# Problems in Binder Design: A MaoC-like Domain

The target is a MaoC-like domain-containing protein from Gammaproteobacteria.

Target sequence: MPFVPVAALKDYVGKDLGHSEWLTIDQERVDQFAECTGDHQFIHVDPEKAAKTPFGGTIAHGFLSLSLIPKLMEGLLVLPEGLKMAVNYGLDTVRFIQPVRVGSRVRLGLTLLDVNEKNPGQWLIKARATLEIEGQEKPAYIAETLSLCFV

Starting binder, a minibinder: MKKRKKKKEKVWVDPDKEVLLEIMKEFFKEKLKNGMKKEELLEEAKEIFEEFGLDEEDFEKVVKEVLNQ

Structure prediction before any mutation:
Amino acid sequence: MPFVPVAALKDYVGKDLGHSEWLTIDQERVDQFAECTGDHQFIHVDPEKAAKTPFGGTIAHGFLSLSLIPKLMEGLLVLPEGLKMAVNYGLDTVRFIQPVRVGSRVRLGLTLLDVNEKNPGQWLIKARATLEIEGQEKPAYIAETLSLCFV
Amino acid sequence: MKKRKKKKEKVWVDPDKEVLLEIMKEFFKEKLKNGMKKEELLEEAKEIFEEFGLDEEDFEKVVKEVLNQ
Repeated sequence: MPFVPVAALKDYVGKDLGHSEWLTIDQERVDQFAECTGDHQFIHVDPEKAAKTPFGGTIAHGFLSLSLIPKLMEGLLVLPEGLKMAVNYGLDTVRFIQPVRVGSRVRLGLTLLDVNEKNPGQWLIKARATLEIEGQEKPAYIAETLSLCFV
Repeated sequence: MKKRKKKKEKVWVDPDKEVLLEIMKEFFKEKLKNGMKKEELLEEAKEIFEEFGLDEEDFEKVVKEVLNQ
């Protein structure tokens, strides 16, 4: 999305801001996340054992998939002109839905939900982030993101 | 690191429970289609439900649907 004057941010409320490119979630990425976080459950890191479960193979950690938001959001979220700094302020909600099988492609879709000037020069931007899984109707998650932009 | 325990290790999963149960149903329907016997299915399903921390009510609902289609 383009940078727009702060007065124009509200015009994007309710709009579909598009989707990221597809990203493949491979086993190497999942193994690195397991090492980084200490979550080495077999359903993430043991392909032989995981293949025997109803998942049919290893799955990504839900939080790994969530952690992709900053990367996949690049160029999607509408931002104010004159942006000096943006803070990953938090999330209002996160609901995990479908497991992400290792080898799947995912992409982030964004809808702008709200914009308000929290303090002078500080714009709080709320978006619905939906992580789609290629070939599946239900997403990996739906999250409501909060970006605090300083101008 | 996993440590040896006397009880079966429980798995903590992120997916919505209803989505997980649907995945379980499809898995066991496929096993029946490929020739798994009812008794073998019941034993395997019990193990998987215990491992995933799913309760007996969920187990009975899934097994009833899979076997009685």

All structures and all changes in binding below are computed by a prediction model; none has been measured in the lab.

## The loop at binder residues 14 to 16

Problem 1. The starting design is the first reference. Its residue 14 lies in the loop before helix 1. Is the predicted effect of D14N on affinity positive, negative, or null?

Solution. Positive: the variant is predicted to bind better than the starting design, so N14 is carried forward. In the new model, the side chain of N14 hydrogen-bonds to the backbone of the target's G62 and rests against G62 and F96. The edit trades a charged acid for a neutral amide of nearly the same size. The starting design has no dependable modelled pose, so there are no earlier contacts to compare, and the reason for the gain stays open.

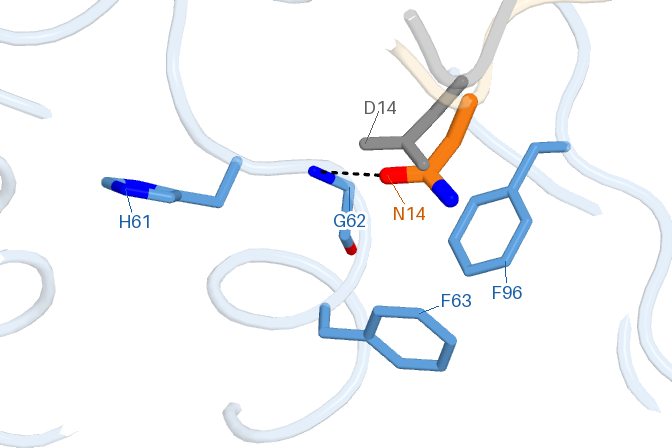
Close-up of D14N, with the old side chain gray, the new one orange and the target's H61, G62, F63 and F96 blue. Here and below, any dashes link polar atoms that lie close in one sampled model; the text goes by what most predictions agree on, which may be fewer bonds.

Problem 2. Two residues further along the same loop is D16. How would D16S change the binder's predicted engagement with the target?

Solution. It is predicted to weaken engagement, and the reference keeps D16. There, D16 pairs backbone to backbone with the target's F96 and I97, and also touches I97. The serine variant has no reliable pose, so the fate of these contacts is unknown. Serine is smaller and has no charge; losing the acid is a plausible cause, though only an inference.

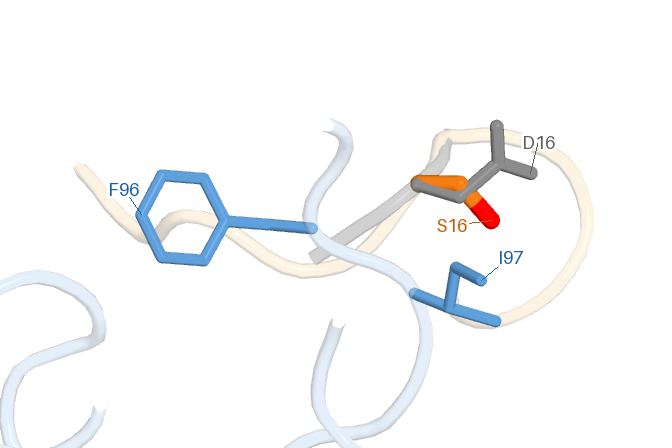
Close-up of D16S, with the target's F96 and I97 drawn.

Problem 3. This round makes two edits: V11I, earlier in the loop, and M24Q, in helix 1. Classify the predicted effect of V11I + M24Q on binding to the target as increased, decreased, or unchanged.

Solution. Decreased, and by a large margin; neither edit is kept. In the reference, V11 sits against the target's F42 and I43, while M24 touches P54. The variant has no trustworthy pose to show what replaces those contacts. Isoleucine is as oily as valine, whereas glutamine puts a polar group where methionine offers a nonpolar one, which may be the costlier change. The round itself cannot separate the two.

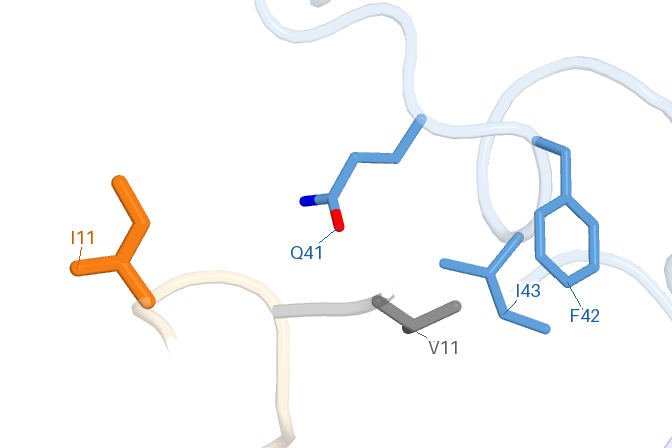
Close-up of V11I, laid onto the earlier design's pose, with the target's Q41, F42 and I43 drawn.

Problem 4. Two loop residues change together, and both become aromatic. Is the predicted effect of N14F + D16Y on affinity positive, negative, or null?

Solution. Negative, and strongly so; the reference stands. It has N14 bonded to the backbone of the target's G62 and resting on G62 and F96, with D16 paired to the backbone of F96 and I97. No confident model of the variant exists, so the loss cannot be traced contact by contact. Both edits replace small polar side chains with bulky rings, and the second also removes a negative charge. Those changes probably suit this stretch poorly, but the blame cannot be divided.

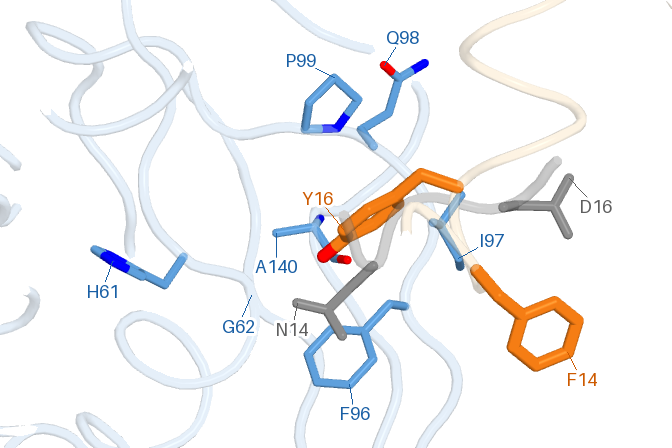
Close-up of N14F and D16Y, laid onto the earlier design's pose, with the target's H61, G62, F96, I97, Q98, P99 and A140 drawn.

## Around the target's Q41, F42, F55 and P99

Problem 5. Positions 12 and 15 flank the residues just discussed, in the same loop. How would W12H + P15M change the binder's predicted engagement with the target?

Solution. The pair is predicted to strengthen engagement greatly, and both edits join the reference. Residue 12 holds the target's Q41 through a hydrogen bond from its own backbone, and does so as tryptophan or histidine. At position 15, proline touches only the target's P99, while methionine reaches both F55 and P99. A longer, flexible, nonpolar side chain plausibly suits these two residues, though the paired edits leave the credit undivided.

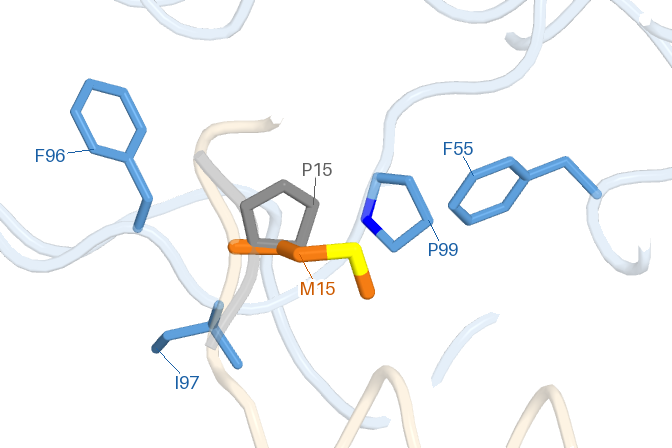
Close-up of P15M, with the target's F55, F96, I97 and P99 drawn.

Problem 6. Now one edit falls in helix 1 and the other in helix 2. Classify the predicted effect of I23M + E51M on binding to the target as increased, decreased, or unchanged.

Solution. Increased, and both methionines are carried forward. M23 touches the target's P54, F55 and P99, just as I23 did, and M51 meets F42, just as E51 did. Elsewhere, the binder's E9 now touches F42 and forms a salt bridge with the target's K49, and V13 reaches I43. One likely factor is that a nonpolar methionine suits the aromatic F42 better than a charged glutamate, but the two edits are not tested apart.

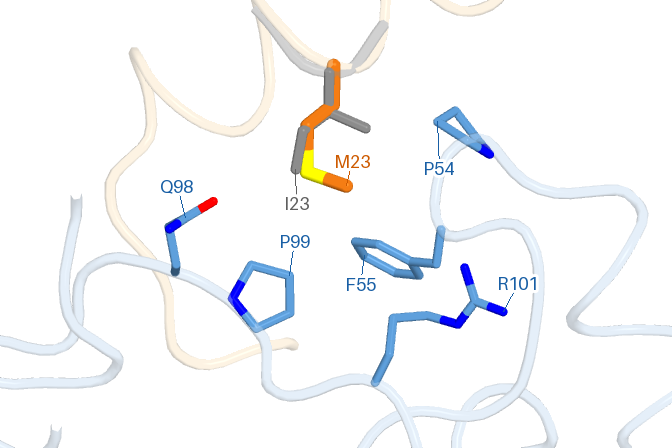
Close-up of I23M, with the target's P54, F55, Q98, P99 and R101 drawn.

Problem 7. V11 is in the loop and K46 in helix 2. Is the predicted effect of V11I + K46M on affinity positive, negative, or null?

Solution. Null, or close to it, so the reference is unchanged. I11 keeps V11's contacts with the target's F42 and I43. Residue 46 has no lasting contact with the target as lysine or as methionine. The likely reason is that one edit swaps similar oily side chains and the other falls away from the interface.

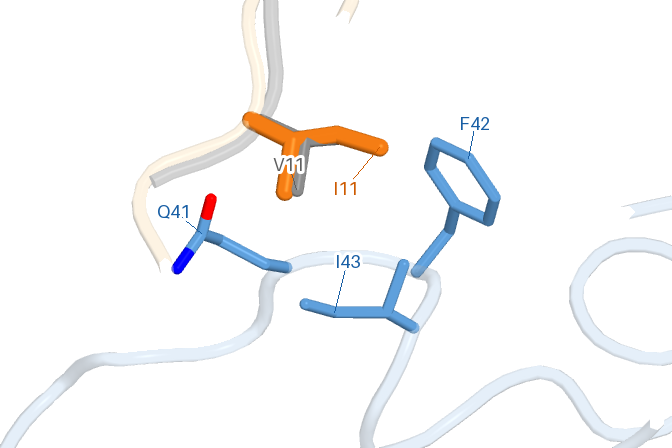
Close-up of V11I, with the target's Q41, F42 and I43 drawn.

Problem 8. The same loop edit is joined by one in helix 3. How would V11I + E56D change the binder's predicted engagement with the target?

Solution. It is predicted to leave engagement about the same, and neither edit is adopted. I11 again rests on the target's F42 and I43. Position 56 makes no steady contact before or after, and aspartate keeps glutamate's negative charge, so little change is to be expected.

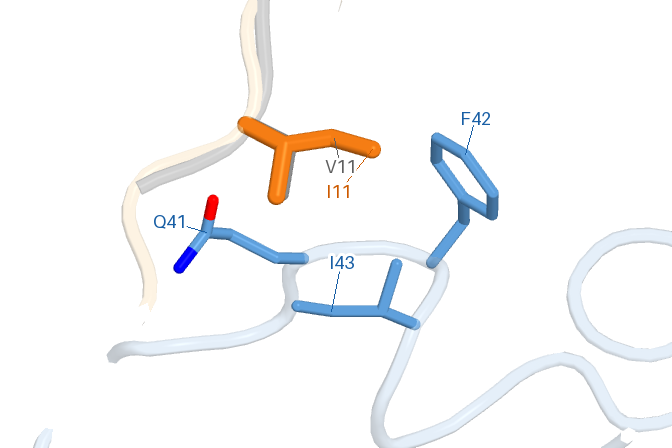
Close-up of V11I, paired in this round with E56D, with the target's Q41, F42 and I43 drawn.

Problem 9. A single loop edit puts an aromatic ring at position 12. Classify the predicted effect of H12F on binding to the target as increased, decreased, or unchanged.

Solution. Unchanged, within the resolution of the prediction; H12 stays. The backbone of residue 12 still hydrogen-bonds to the target's Q41. Since that bond does not come from the side chain, it is reasonable that histidine and phenylalanine serve about equally well.

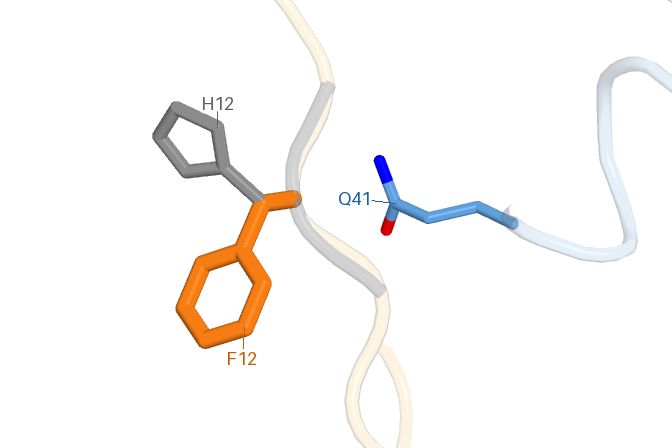
Close-up of H12F, with the target's Q41 drawn.

## Where the loop meets helix 1

Problem 10. One edit enlarges a loop residue, and the other puts an acid in helix 1. Is the predicted effect of V13I + M23E on affinity positive, negative, or null?

Solution. Negative; the reference keeps V13 and M23. V13 touches the target's I43 and F55, while I13 touches F55 and I59. M23 gives up P54, F55 and P99, and E23 forms a salt bridge with the target's R101 instead. The binder's L20 also loses F55, although M15 gains Q98 and V19 gains K138. The new salt bridge apparently does not repay the lost nonpolar contact, but V13I may share in the result.

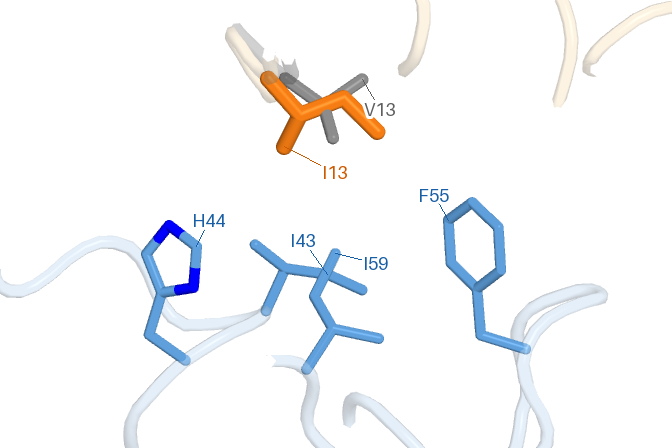
Close-up of V13I, with the target's I43, H44, F55 and I59 drawn.

Problem 11. Two neighbors in the loop change: methionine to phenylalanine, and aspartate to arginine. How would M15F + D16R change the binder's predicted engagement with the target?

Solution. It is predicted to weaken engagement severely, and the reference is kept. F15 still touches the target's F55 and P99, as M15 does. R16, however, has no steady contact, losing D16's backbone pairing with F96 and I97. Nearby, V13 comes away from I43 and F55, and N14 from F63. The reversal of charge at position 16 is the likelier cause, since F15 holds its contacts, but the edits were made together.

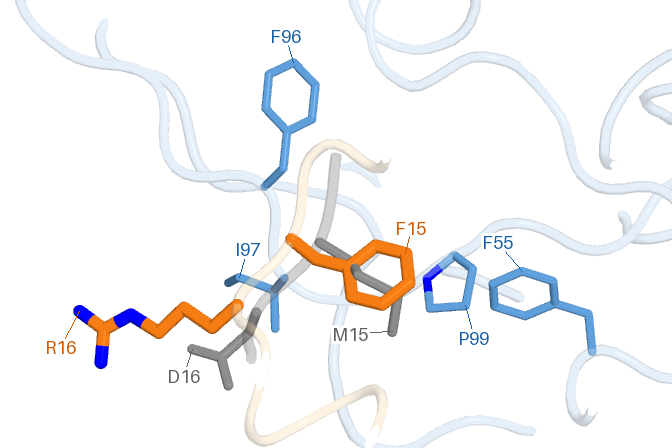
Close-up of M15F and D16R, with the target's F55, F96, I97 and P99 drawn.

Problem 12. M36 is in the loop between helices 1 and 2, and E47 is in helix 2. Classify the predicted effect of M36K + E47D on binding to the target as increased, decreased, or unchanged.

Solution. Unchanged, or nearly so, and the reference stays as it is. Neither position has a lasting contact with the target, before or after. Even the switch from oily methionine to charged lysine makes little difference, presumably because the target is not close by.

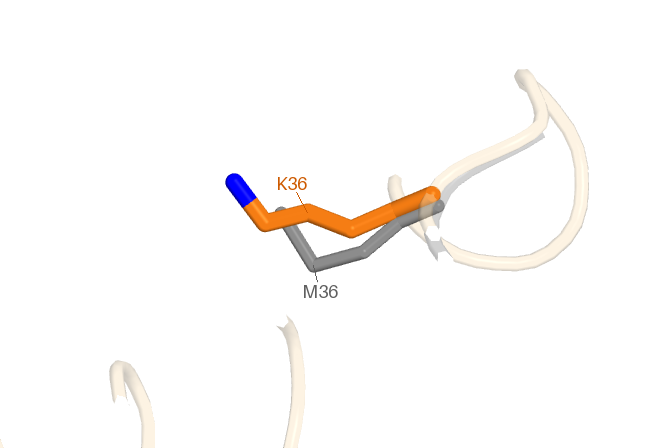
Close-up of M36K, with no target residue near enough to be drawn.

## The loop from residue 10 to residue 16

Problem 13. V11I now comes alone. Is its predicted effect on affinity positive, negative, or null?

Solution. Null, to a close approximation, and V11 remains in the reference. Both side chains touch the target's F42 and I43, and both are branched and nonpolar, which likely explains the tie. The result also casts more suspicion on M24Q in the earlier losing pair, with the caution that the reference has changed since then.

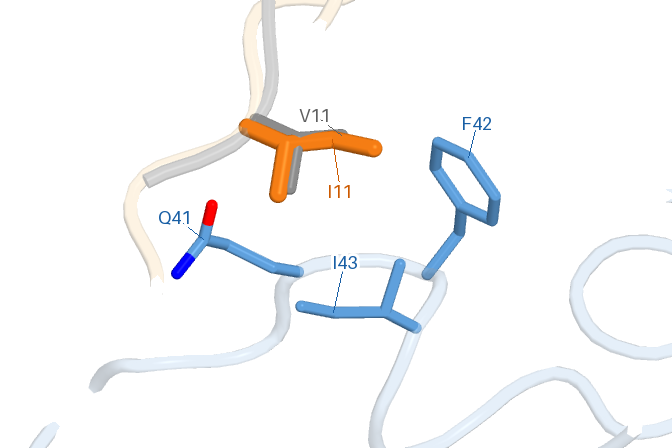
Close-up of V11I as a lone edit, with the target's Q41, F42 and I43 drawn.

Problem 14. At position 16 the acid stays an acid but grows longer. How would D16E change the binder's predicted engagement with the target?

Solution. It is predicted to leave engagement about the same, so D16 is retained. E16 keeps the backbone pairing with the target's F96 and I97 and the contact with I97. It adds a salt bridge with the target's R95, and the binder's V19 gains I97. These additions bring no clear predicted benefit, and the contacts do not say why. The tie fits the idea that a negative charge is what matters here.

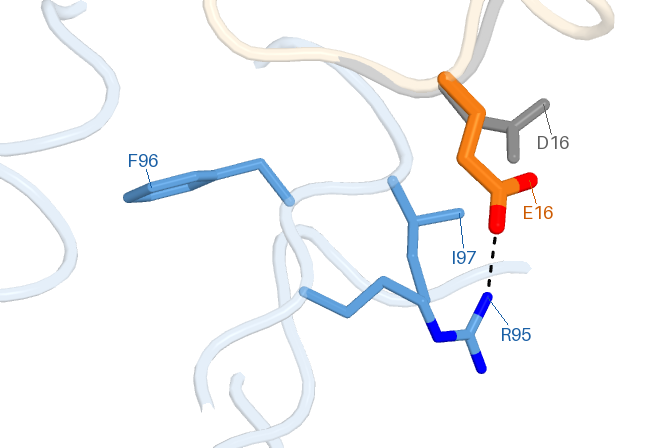
Close-up of D16E, with the target's R95, F96 and I97 drawn.

Problem 15. This edit restores the starting design's residue at position 14, in a much-changed binder. Classify the predicted effect of N14D on binding to the target as increased, decreased, or unchanged.

Solution. Unchanged, more or less; N14 stays. In the current reference, N14 touches the target's G62, F63 and F96. D14 touches the same three and adds a side-chain hydrogen bond to the backbone of G62, while the binder's V13 loses I43. The earlier gain from D14N therefore seems to depend on the rest of the design, not on a fixed preference for asparagine.

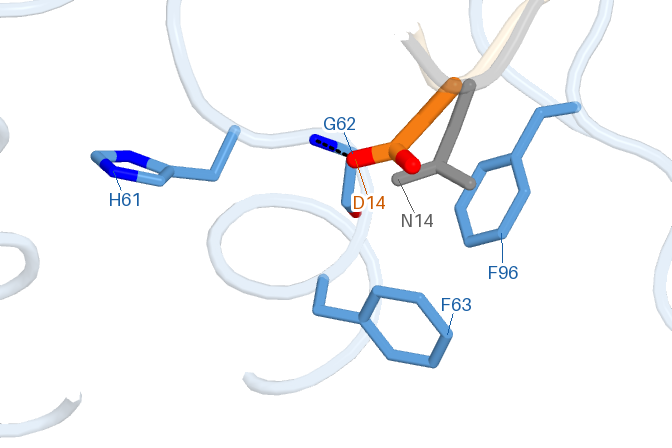
Close-up of N14D, with the target's H61, G62, F63 and F96 drawn.

Problem 16. Two adjacent loop residues become aromatic. Is the predicted effect of K10F + V11Y on affinity positive, negative, or null?

Solution. Negative, by a wide margin, and neither edit is taken up. K10 has only a slight contact with the target's Q41, and F10 has no steady one. Y11 touches Q41 and F42 but loses V11's hold on I43. The neighboring E9 also loses both F42 and its salt bridge with the target's K49. Added bulk may disturb this stretch, though the pair does not show which ring does more harm.

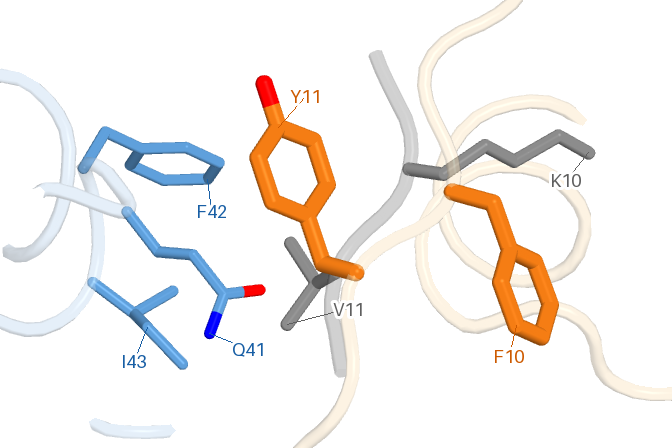
Close-up of K10F and V11Y, with the target's Q41, F42 and I43 drawn.

## Helix 1 and the residues beside it

Problem 17. One edit is in helix 1 and the other in helix 3. How would M24L + F59M change the binder's predicted engagement with the target?

Solution. Engagement is predicted to stay about level, and the reference does not change. L24 touches the target's P54 just as M24 does, and position 59 has no steady contact either way. The binder's V19 gains K138 and F52 gains P54, without a clear benefit. Leucine and methionine are both nonpolar and similar in size, a likely reason for the tie.

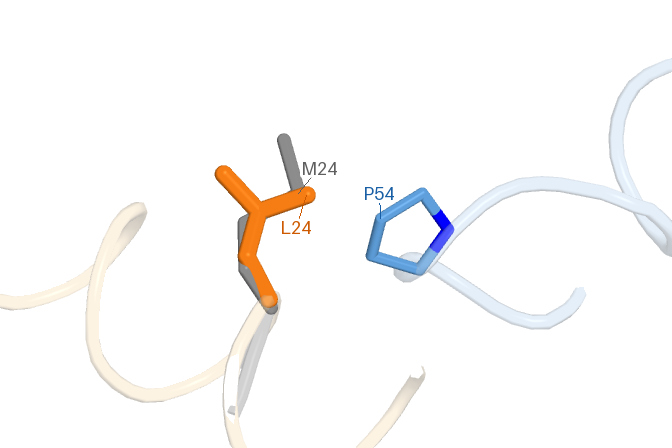
Close-up of M24L, with the target's P54 drawn.

Problem 18. A loop valine becomes threonine, and M23 returns to the isoleucine of the starting design. Classify the predicted effect of V13T + M23I on binding to the target as increased, decreased, or unchanged.

Solution. Decreased, and the reference is kept. I23 holds the same three target residues as M23: P54, F55 and P99. T13 loses V13's contacts with I43 and F55, keeping only faint ones with H44 and I59. Threonine is more polar than valine, so it probably suits this oily spot less well, but M23I cannot be cleared of a share.

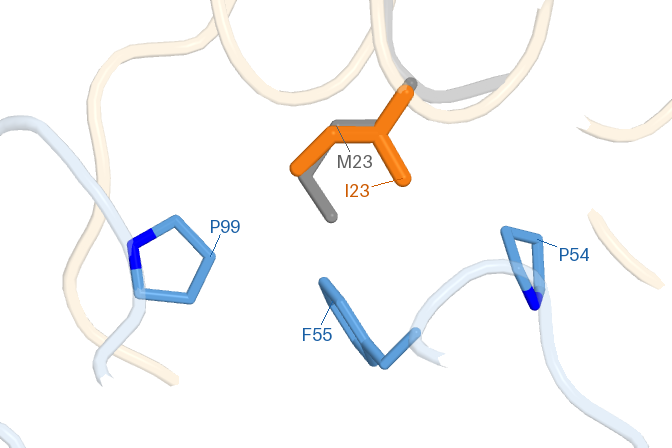
Close-up of M23I, with the target's P54, F55 and P99 drawn.

## The final design

The best design is the reference that came out of the I23M + E51M round. It carries D14N, W12H, P15M, I23M and E51M, and is predicted to bind far better than the starting design, with a confident modelled interface.

Final binder sequence: MKKRKKKKEKVHVNMDKEVLLEMMKEFFKEKLKNGMKKEELLEEAKEIFEMFGLDEEDFEKVVKEVLNQ

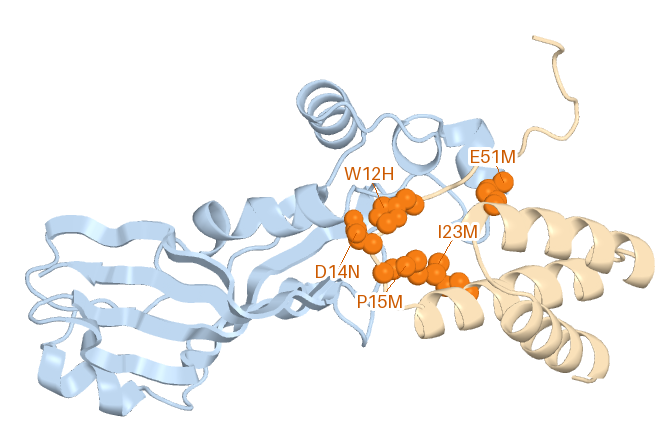
The whole final complex, with the target pale blue, the binder pale orange and the side chains that differ from the start shown as orange spheres.

## What this target wants from a binder

The predictions favor a binder whose loop, residues 9 to 16, lies along the target while helices 1 and 2 add nonpolar contacts.

Position 16 wants an acid. Aspartate and glutamate are predicted to do equally well, serine does worse, and tyrosine and arginine each appear in a badly losing pair. Position 14 accepts asparagine or aspartate beside G62, F63 and F96; phenylalanine there was tried only alongside D16Y, and that pair lost heavily.

Position 15 favors methionine, which reaches F55 and P99, though its gain came together with W12H. Position 13 seems to want valine against I43 and F55; isoleucine and threonine both sit in losing pairs. Position 11 takes valine or isoleucine against F42 and I43, while tyrosine, tested with K10F, looks risky. At position 12 the backbone holds Q41, and the side chain can be histidine or phenylalanine.

In helix 1, positions 23 and 24 favor nonpolar side chains near P54, with position 23 also meeting F55 and P99. Methionine or leucine serves at 24. Polar or charged replacements, M24Q and M23E, appear only in losing pairs. In helix 2, methionine at 51 suits F42, with its credit shared with I23M. The salt bridge between the binder's E9 and the target's K49 is worth protecting, since it disappears in one heavily losing variant.

Edits at positions 36, 46, 47, 56 and 59, which have no steady contact with the target, make little predicted difference. What the predictions advise against is bulk or lost negative charge in the loop, and polar groups where the helices meet P54 and F55.